Engineer: The target is a DNA-binding transcriptional regulator of the MurR/RpiR family, and the sequence here may be only one domain of it.
Target sequence: MLPFSSPQTSPSIRDLKQLIAERRIDFPALPEKAMRLLLSQPEIIAFGTLQSVARSCGVSGTTIMRLASRSGYSSFKEMKGAFRQYLISVARMNQ
The binder is a nanobody, with residues numbered sequentially along the chain rather than by an antibody scheme.
Starting binder sequence: DVQLQASGGGSVQAGGSLRLSCVASQNISNFLSLGWYRQVPGSQRERVALIFEDFELYAGSVEGRFTISRDNAKNSIYLQMNNLKPEDSAVYYCRAETRGAYWGQGTQVTVSS

The two are predicted to dock like this:
């Protein structure tokens, strides 16, 4: 896990995708599957609750929280916000 | 809990059209997102179309052919599917997000060549 002091800004999903592509963040098999789904369908978490996201991904809420921590977020709410911004950016590009 | 009732599926020749409907058990005016997803056996559900805020978002494979819409007065979400192709064959599910995710029961669309 990368050592973080609490940053003033949330990591963007674009930055997270780059870190994953550069192999600077790794996930175990279940969190990796969950992350792939959330990246392909960001609306799941952008508008979801911890419970609804966990169910959609087929994992526990604890696994989603660990995914958030490994991704550099301090909370589910922070990760959800990052995904919401990402979904908006994708929708704008398709205009 | 929100109940969603999907309908309008069926069999159609390639190039044809279908209109899917999804009726919600409560007022949809303040829902966070509304969408249509589809699934072929053995695969994950994929997003086909989504409404949220002032945006509509479509899968690339259906853009220009499918149109999502809503009628708040009828608590209904629609998917107009034009120029259908065999690869559009799937079970189509409507989805609504409010204080949780809710799914319709699905409606089968079968497109023959």
């Amino acid at each position: 896990m990368l050592p973080f002091s609490s940053p003033q800004t949330s990591p963007s999903i674009r930055d997270l995708k780059q870190l994953i592509a550069e192999r600077r963040i790794d996930f175990p098999a279940l969190p990796e599957k969950a992350m792939r789904l959330l990246l392909s369908q960001p609306e799941i978490i952008a508008f979801g609750t911890l419970q609804s996201v966990a169910r959609s991904c087929g994992v526990s809420g604890t696994t989603i929280m660990r995914l958030a921590s490994r991704s550099g977020y301090s909370s589910f709410k922070e990760m959800k916000g990052a995904f919401r911004q990402y979904l908006i950016s994708v929708a704008r590009m398709n205009q | 809990d929100v109940q969603l009732q999907a309908s309008g599926g069926g069999s159609v020749q390639a190039g044809g059209s279908l209109r899917l409907s999804c009726v919600a058990s409560q007022n949809i005016s303040n829902f966070l997102s509304l969408g249509w997803y589809r699934q072929v056996p053995g695969s994950q559900r994929e997003r086909v179309a989504l409404i949220f805020e002032d945006f509509e978002l479509y899968a690339g494979s259906v853009e220009g052919r499918f149109t999502i819409s809503r009628d708040n007065a009828k608590n209904s979400i629609y998917l107009q599917m034009n120029n259908l192709k065999p690869e559009d064959s799937a079970v189509y599910y409507c989805r609504a997000e409010t204080r949780g995710a809710y799914w319709g029961q699905g409606t089968q669309v079968t497109v023959s060549s």
What does the site look like?

Analyst: It is mostly helical, running from Ser40 to Ser56 and from Arg84 to Asn94, with a short loop around Gly48 and Thr49. Phe47, Leu87, Ile88, Val90 and Ala91 offer nonpolar surface, while Glu43, Arg84 and Arg92 bring charge. Everything said here about structure and binding is inferred by computation, and none of it has been observed in an experiment.

Engineer: And how does the starting nanobody sit on it?

Analyst: In the model, its CDR2 covers the nonpolar helix surface: Leu50, Phe52, Phe55 and Leu57 pack there, and Glu53 forms a salt bridge with the target's Arg84. Leu32 and Ser33 in CDR1 and Glu97 in CDR3 rest against Phe47. From the framework, Arg47 pairs with Glu43, Tyr37 hydrogen-bonds to Glu43, and the backbone of Arg45 hydrogen-bonds to Gln41.

Engineer: Take a triple mutant first: serine 33 to arginine, phenylalanine 55 to leucine and arginine 99 to serine.

Analyst: Ser33 packs against Phe47, Phe55 lies over Ile88, Ala91 and Arg92, and Arg99 in CDR3 only grazes Thr49. The mutant is predicted to rank far lower, so the start remains the running best. The model finds no trustworthy placement for it, so there are no new contacts to read. A large charged arginine against Phe47 may be part of the trouble, but the three mutations can't be separated.

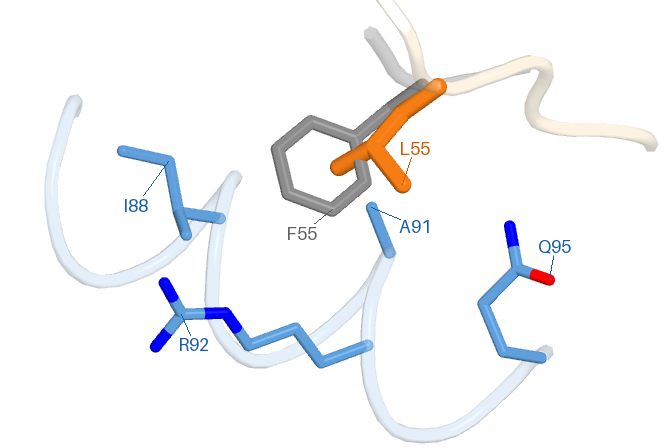
Close-up of phenylalanine 55 to leucine, laid onto the earlier pose, near Ile88, Ala91, Arg92 and Gln95; the old side chain is gray, the new one orange and the target blue. Dashes in these pictures mark polar contacts in a single prediction; the text goes by what most predictions agree on, which may be fewer bonds.

Engineer: Now arginine 99 to glycine, alone on the starting design.

Analyst: Arg99 has only that slight touch on Thr49 to lose. This mutant ranks higher in the predictions and becomes the running best. Gly99 makes no steady contact with the target, so the contacts don't explain the gain. They do suggest that the long charged side chain wasn't contributing much.

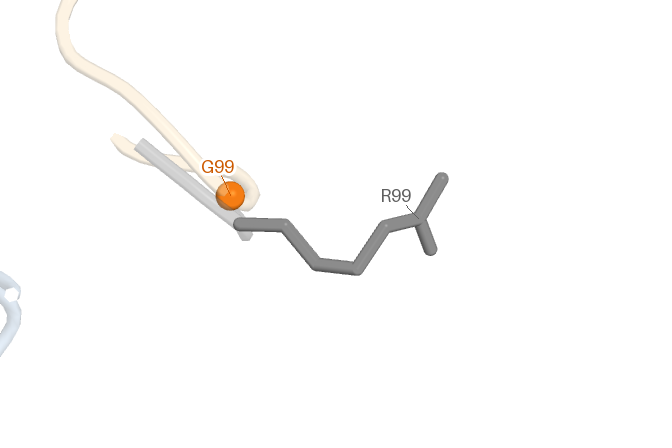
Close-up of arginine 99 to glycine, with no target residue close enough to be drawn.

Engineer: On that background, what about leucine 50 to proline?

Analyst: Leu50, in CDR2, packs on the target's Glu43 and Leu87. With proline there, the mutant is expected to rank far lower, and the running best stands. No reliable pose emerges. Proline is nonpolar too, but its compact, rigid ring probably can't fill the space that leucine's side chain does.

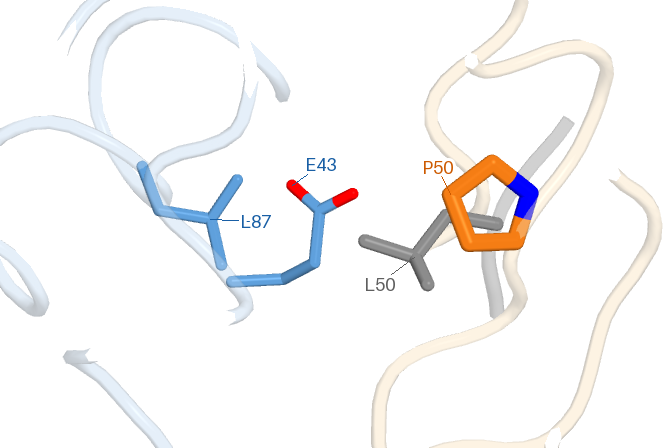
Close-up of leucine 50 to proline, laid onto the earlier pose, near Glu43 and Leu87.

Engineer: Glutamate 56 to threonine, then, also in CDR2.

Analyst: Glu56 contacts the target through its backbone, which hydrogen-bonds to Gln95. The threonine mutant is predicted to rank higher, and it replaces the running best. Thr56 merely brushes Asn94 and Gln95, and the backbone bond is gone. On contacts alone this looks like a loss, so the reason for the gain stays open.

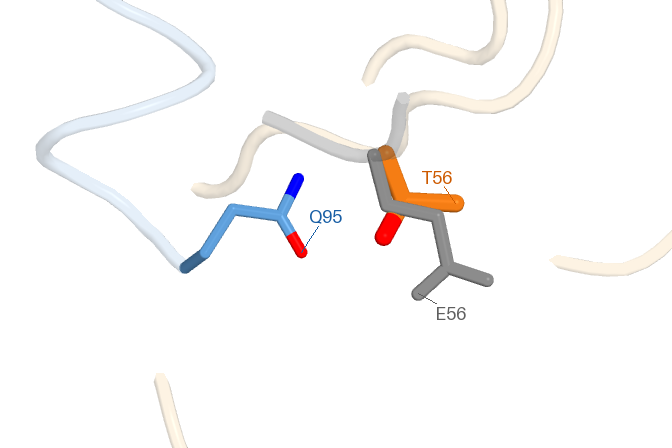
Close-up of glutamate 56 to threonine, near Gln95.

Engineer: Next, three mutations in CDR2: phenylalanine 52 to tryptophan, glutamate 53 to tryptophan and tyrosine 58 to serine.

Analyst: Phe52 packs among Phe47, Leu87, Ile88 and Ala91. Glu53 holds its salt bridge with Arg84, and the backbone of Tyr58 hydrogen-bonds to Asn94. Together the changes send the modelled ranking far lower, and the running best is kept. The complex can't be placed with confidence. Tryptophan 53 has no charge to pair with Arg84, a plausible part of the cost, though nothing here isolates it.

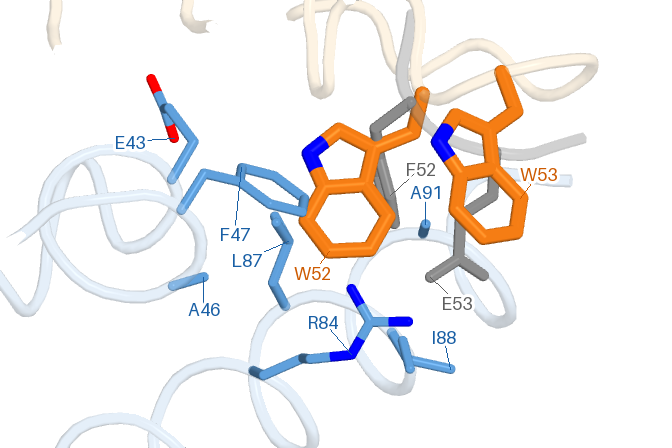
Close-up of phenylalanine 52 and glutamate 53 to tryptophan, laid onto the earlier pose, near Phe47, Arg84, Leu87, Ile88 and Ala91.

Engineer: What if all three loops change at once, with leucine 32 to tyrosine, leucine 57 to methionine and glutamate 97 to alanine?

Analyst: Leu32 and Glu97 both pack on Phe47, while Leu57 packs on Val90 and Asn94. This mutant also ranks far lower by prediction, leaving the running best in place. Its pose is too uncertain to interpret. Alanine offers little side chain to cover Phe47, but the blame can't be assigned to one mutation.

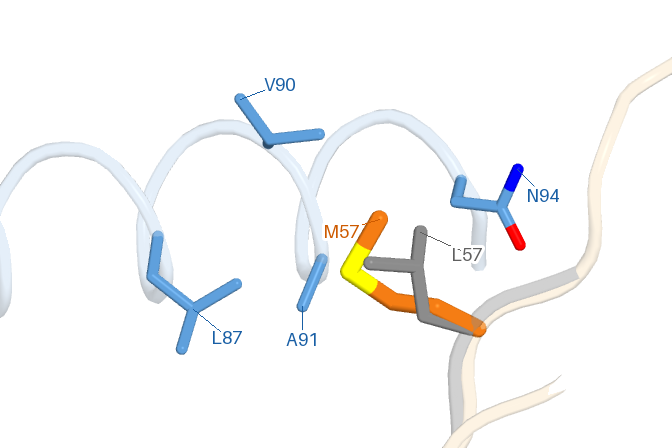
Close-up of leucine 57 to methionine, laid onto the earlier pose, near Leu87, Val90, Ala91 and Asn94.

Engineer: Another triple: phenylalanine 52 to methionine, tyrosine 58 to histidine and glutamate 97 to aspartate.

Analyst: The old contacts are Phe52's nonpolar cluster, Tyr58's backbone bond to Asn94 and Glu97's packing on Phe47. The predicted ranking is far lower, and the running best doesn't change. Again the model commits to no pose. Methionine is nonpolar but lacks phenylalanine's aromatic ring, which may matter beside Phe47. The other two mutations could be just as responsible.

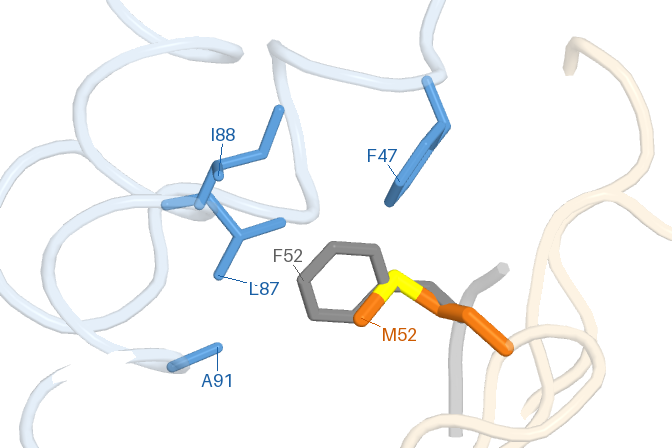
Close-up of phenylalanine 52 to methionine, laid onto the earlier pose, near Phe47, Leu87, Ile88 and Ala91.

Engineer: Glutamate 97 to phenylalanine, by itself?

Analyst: Glu97 sits in CDR3 with its side chain against Phe47. Replacing it with phenylalanine ranks higher in the predictions, and this mutant is the new running best. Phe97 packs on Glu43, Ile44 and Phe47, and Arg95 nearby gains a hydrogen bond to Ser56. A nonpolar aromatic ring likely suits Phe47 better than a charged carboxylate does.

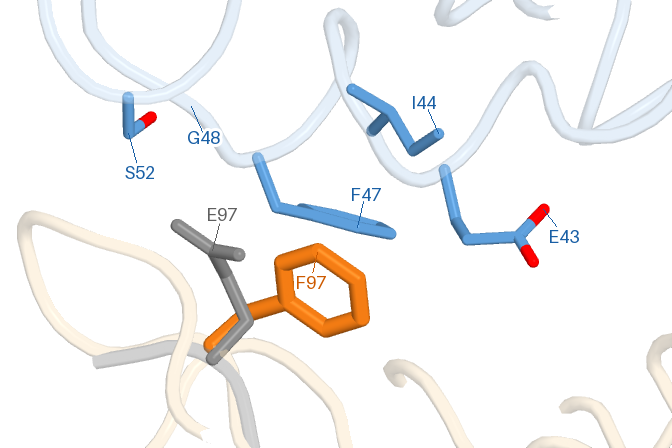
Close-up of glutamate 97 to phenylalanine, near Glu43, Ile44, Phe47, Gly48 and Ser52.

Engineer: Building on Phe97, consider leucine 57 to isoleucine, glycine 100 to aspartate and alanine 101 to histidine.

Analyst: Leu57 packs on Val90 and Asn94, Gly100 is just within reach of Phe47 and Ser52, and Ala101 barely meets Ser52. The combination is expected to rank higher and is carried forward as the running best. His101 now hydrogen-bonds to the backbone of Ile44 and Phe47 and to Ser52 and Ser56, and it packs on Ile44, Gly48 and Ser52. The backbone of Gly99 gains hydrogen bonds to Thr49's backbone and to Ser52. Ile57 packs on Leu87, Val90 and Ala91, Asp100 has only faint contact with Ser52 and Arg55, and Phe97 gives up Ile44. Histidine's polar ring fits the new bonding, but the mutations arrive together, so none can claim the gain.

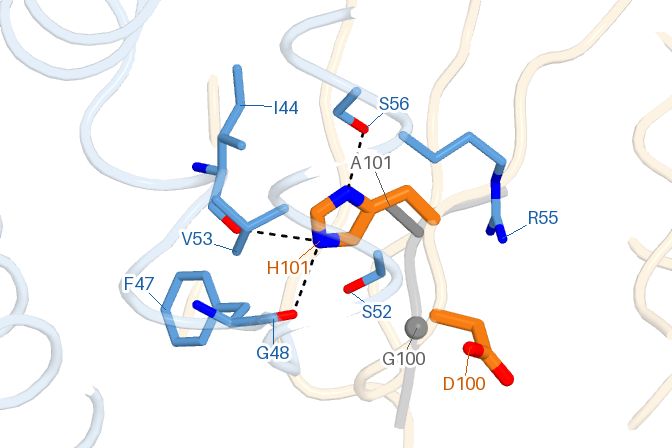
Close-up of alanine 101 to histidine and glycine 100 to aspartate, near Ile44, Phe47, Gly48, Ser52 and Ser56.

Engineer: Against that design, try threonine 56 to isoleucine, phenylalanine 97 to tyrosine and histidine 101 to glycine.

Analyst: Thr56 lightly touches Ala91, Phe97 packs on Glu43 and Phe47, and His101 has the bonds just described. This mutant ranks far lower in the predictions, so the running best holds. Tyr97 still packs on Glu43 and Phe47 and reaches Ile44, and Ile56 makes only light contact. Gly101 has no steady contact. Elsewhere, Arg45 loses its backbone bond to Gln41, Leu50 its packing on Glu43, and Phe52 its packing on Ala91. Glycine has no side chain to replace histidine's bonds, a likely but unisolated cause.

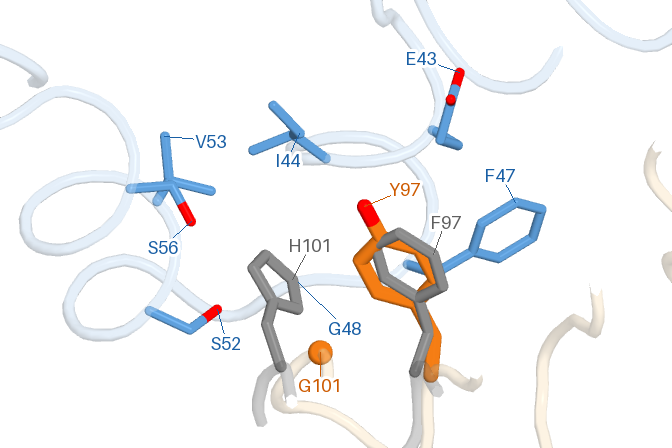
Close-up of histidine 101 to glycine and phenylalanine 97 to tyrosine, near Glu43, Ile44, Phe47, Ser52 and Ser56.

Engineer: Phenylalanine 52 to glycine would test that position alone.

Analyst: Phe52 is still packed against Phe47, Leu87, Ile88 and Ala91. Its removal drops the mutant far lower in the modelled ranking, and the running best is retained. There is no dependable pose. Because this is a single mutation, the predicted loss belongs to position 52. Glycine probably leaves the nonpolar cluster without a partner.

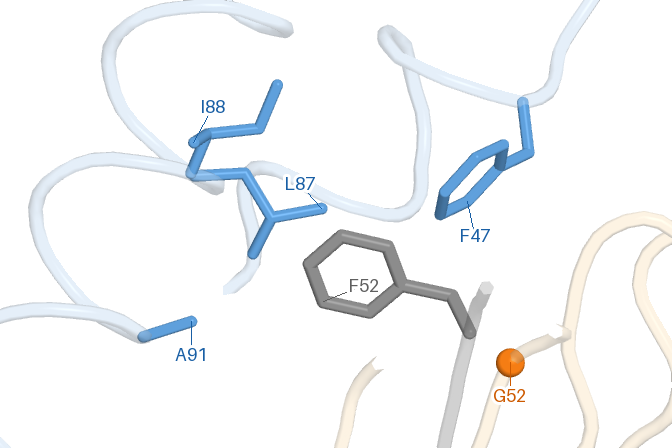
Close-up of phenylalanine 52 to glycine, laid onto the earlier pose, near Phe47, Leu87, Ile88 and Ala91.

Engineer: How about serine 33 to aspartate, leucine 50 to lysine and phenylalanine 52 to valine together?

Analyst: Ser33 packs on Phe47, Leu50 on Glu43 and Leu87, and Phe52 on its usual four residues. Predicted rank falls far lower, with the running best unchanged and the new interface unresolved. The set puts two charges and a smaller side chain where the binder meets largely nonpolar surface. That may explain the result, without showing which mutation costs most.

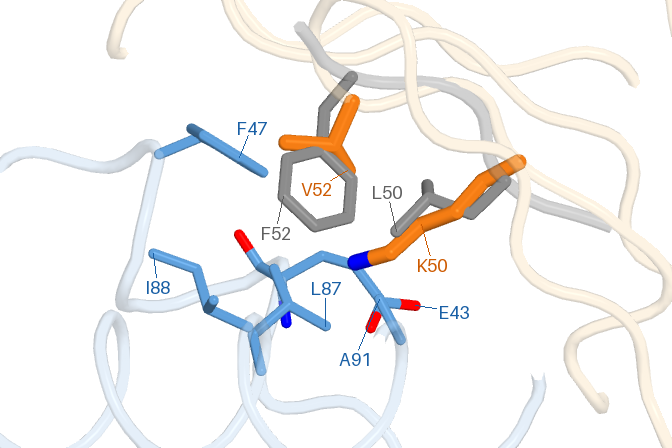
Close-up of phenylalanine 52 to valine and leucine 50 to lysine, laid onto the earlier pose, near Glu43, Phe47, Leu87, Ile88 and Ala91.

Engineer: Phenylalanine 97 to arginine puts a positive charge near Glu43. Does that help?

Analyst: Phe97 packs on both Glu43 and Phe47. The arginine mutant is predicted to rank far lower, and the running best remains. No convincing pose is available to show whether arginine meets Glu43. Any attraction to that charge evidently doesn't make up, in the predictions, for losing the nonpolar ring against Phe47.

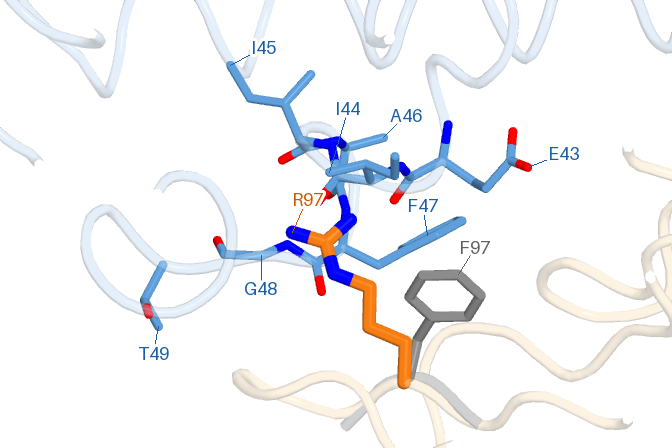
Close-up of phenylalanine 97 to arginine, laid onto the earlier pose, near Glu43, Ile44, Phe47 and Thr49.

Engineer: And leucine 32 to lysine in CDR1?

Analyst: Leu32 packs on Phe47. With lysine the mutant ranks lower by prediction, though not drastically, and it isn't carried forward. Lys32 still packs on Phe47, but His101 loses its hydrogen bonds to Phe47's backbone and to Ser52. A charged side chain is probably a poorer match for the aromatic ring than leucine.

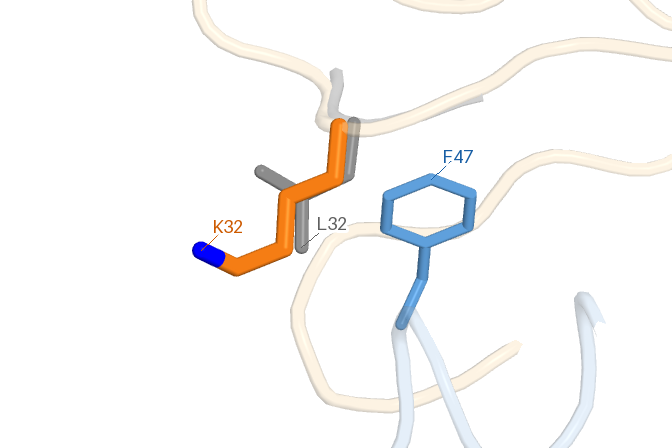
Close-up of leucine 32 to lysine, near Phe47.

Engineer: Leucine 50 to arginine also places a positive charge by Glu43.

Analyst: Leu50 touches Leu87 as well as Glu43. The arginine mutant comes out far lower in the predicted ranking, and the running best stays put. The model can't place it reliably. Arginine might appeal to Glu43, but a large charged group is likely a bad fit beside nonpolar Leu87.

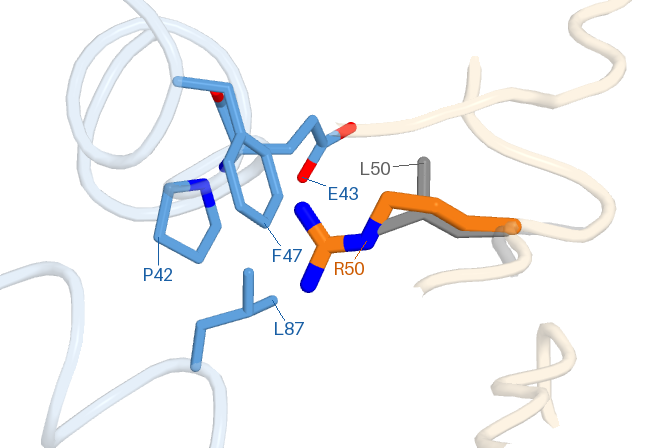
Close-up of leucine 50 to arginine, laid onto the earlier pose, near Pro42, Glu43, Phe47 and Leu87.

Engineer: Then phenylalanine 55 to tyrosine, threonine 56 to isoleucine and glycine 99 to serine.

Analyst: Phe55 packs on Ile88 and Ala91, Thr56 skims Ala91, and Gly99 provides backbone hydrogen bonds to Thr49 and Ser52. As a set they are expected to rank lower, so the running best is kept. Tyr55 holds its packing and adds a hydrogen bond to Arg92, and Ile56 changes little. Ser99 has no steady contact. Losing Gly99's bonds may outweigh what tyrosine adds, but the mutations aren't tested apart.

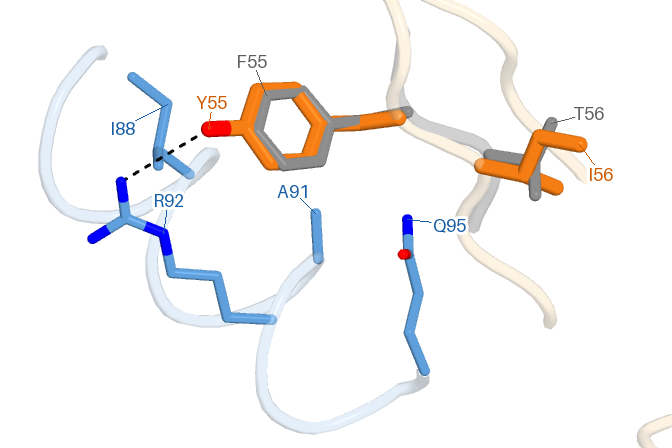
Close-up of phenylalanine 55 to tyrosine and threonine 56 to isoleucine, near Ile88, Ala91, Arg92 and Gln95.

Engineer: Leucine 32 to lysine returns, now with leucine 50 to valine and isoleucine 57 to phenylalanine.

Analyst: Leu32 packs on Phe47, Leu50 on Glu43 and Leu87, and Ile57 on Leu87, Val90 and Ala91. The triple mutant ranks far lower in the predictions, and the running best survives. Its pose can't be trusted. Lysine 32 alone costs less, so the companions, or the combination, seem to add to the loss. Valine's smaller size and phenylalanine's larger one are both possible reasons.

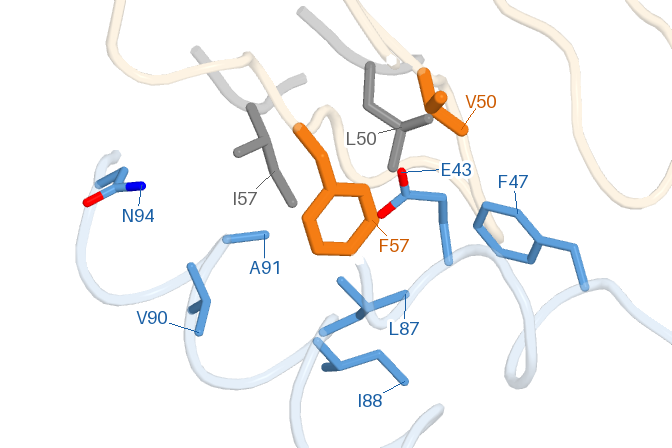
Close-up of isoleucine 57 to phenylalanine and leucine 50 to valine, near Glu43, Leu87, Val90, Ala91 and Asn94.

Engineer: Arginine 95 to serine, a single mutation in CDR3?

Analyst: Arg95 hydrogen-bonds to Ser56. Serine takes the predicted rank far lower, leaving the running best as it was. Ser95 makes no steady contact. Phe97 regains packing on Ile44, but His101 loses that packing and its hydrogen bonds to the backbone of Ile44 and Phe47. Serine is probably too short to replace arginine's reach.

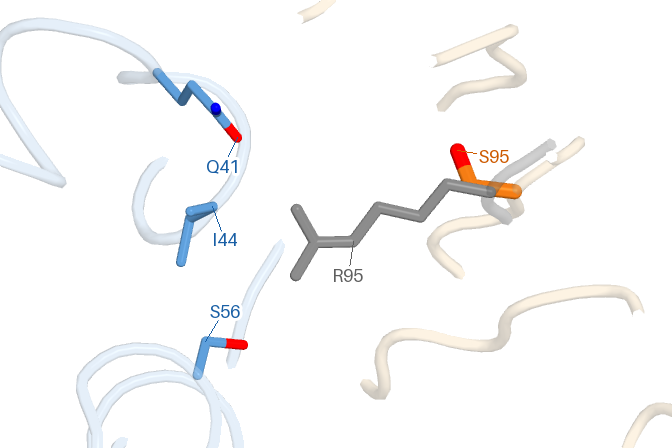
Close-up of arginine 95 to serine, near Gln41, Ile44 and Ser56.

Engineer: Glycine 99 to leucine?

Analyst: Gly99's backbone bonds to Thr49 and Ser52 are at stake. The leucine mutant ranks lower in the predictions and doesn't displace the running best. Leu99 just grazes Thr49, both backbone bonds vanish, and His101 loses its hydrogen bonds to Ile44's backbone, Ser52 and Ser56. A bulky side chain likely crowds a spot where glycine has none.

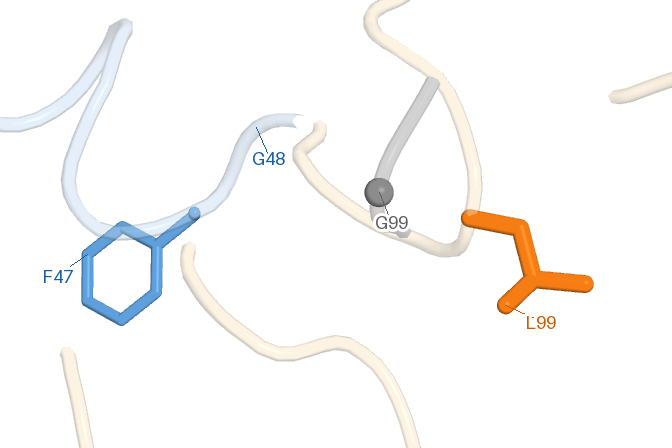
Close-up of glycine 99 to leucine, near Phe47 and Gly48.

Engineer: So which design is best overall?

Analyst: The one that introduced Ile57, Asp100 and His101, on top of Gly99, Thr56 and Phe97. It is predicted to rank far higher than the start, with a confidently modelled interface. Whether it really binds is unknown.
Final binder sequence: DVQLQASGGGSVQAGGSLRLSCVASQNISNFLSLGWYRQVPGSQRERVALIFEDFTIYAGSVEGRFTISRDNAKNSIYLQMNNLKPEDSAVYYCRAFTGDHYWGQGTQVTVSS

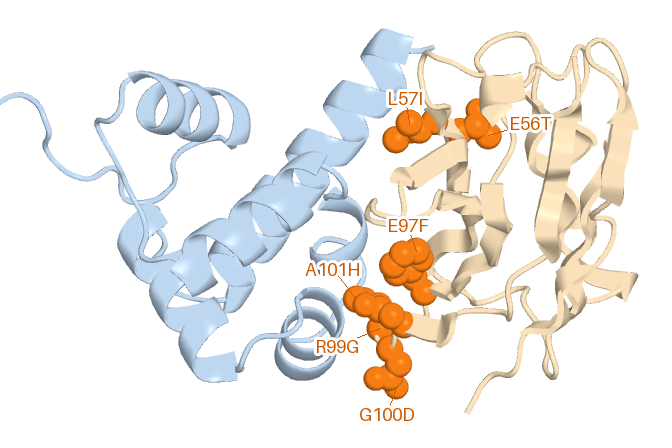
The whole final complex, with the target pale blue, the binder pale orange and the side chains that differ from the start as orange spheres.

Engineer: What does this target want from a binder?

Analyst: The predictions favor a nonpolar CDR2 face. Phenylalanine at 52 and leucine at 50 look hardest to replace: glycine at 52, and proline or arginine at 50, each fail alone. Isoleucine at 57 and phenylalanine at 55 fit the same surface, but they are tested only in combinations. Keeping Glu53 opposite Arg84 is sensible, on similarly mixed evidence.

Around Phe47, the predictions favor leucine at 32 and phenylalanine at 97, and disfavor a positive charge at either. Ser33 is best left small and uncharged, though its replacements never appear alone.

In CDR3, Arg95 seems important for reaching Ser56, and glycine at 99 beats both arginine and leucine. His101 makes many polar contacts, but its own share of the gain is unproven. Threonine at 56 is favored over glutamate for reasons the contacts don't reveal. Arg47 and Tyr37 meet Glu43 throughout and are never varied, so keeping them is prudent rather than tested.

The main things to avoid are charge against the nonpolar patch, lost side-chain volume at 50 or 52, and bulk at 99.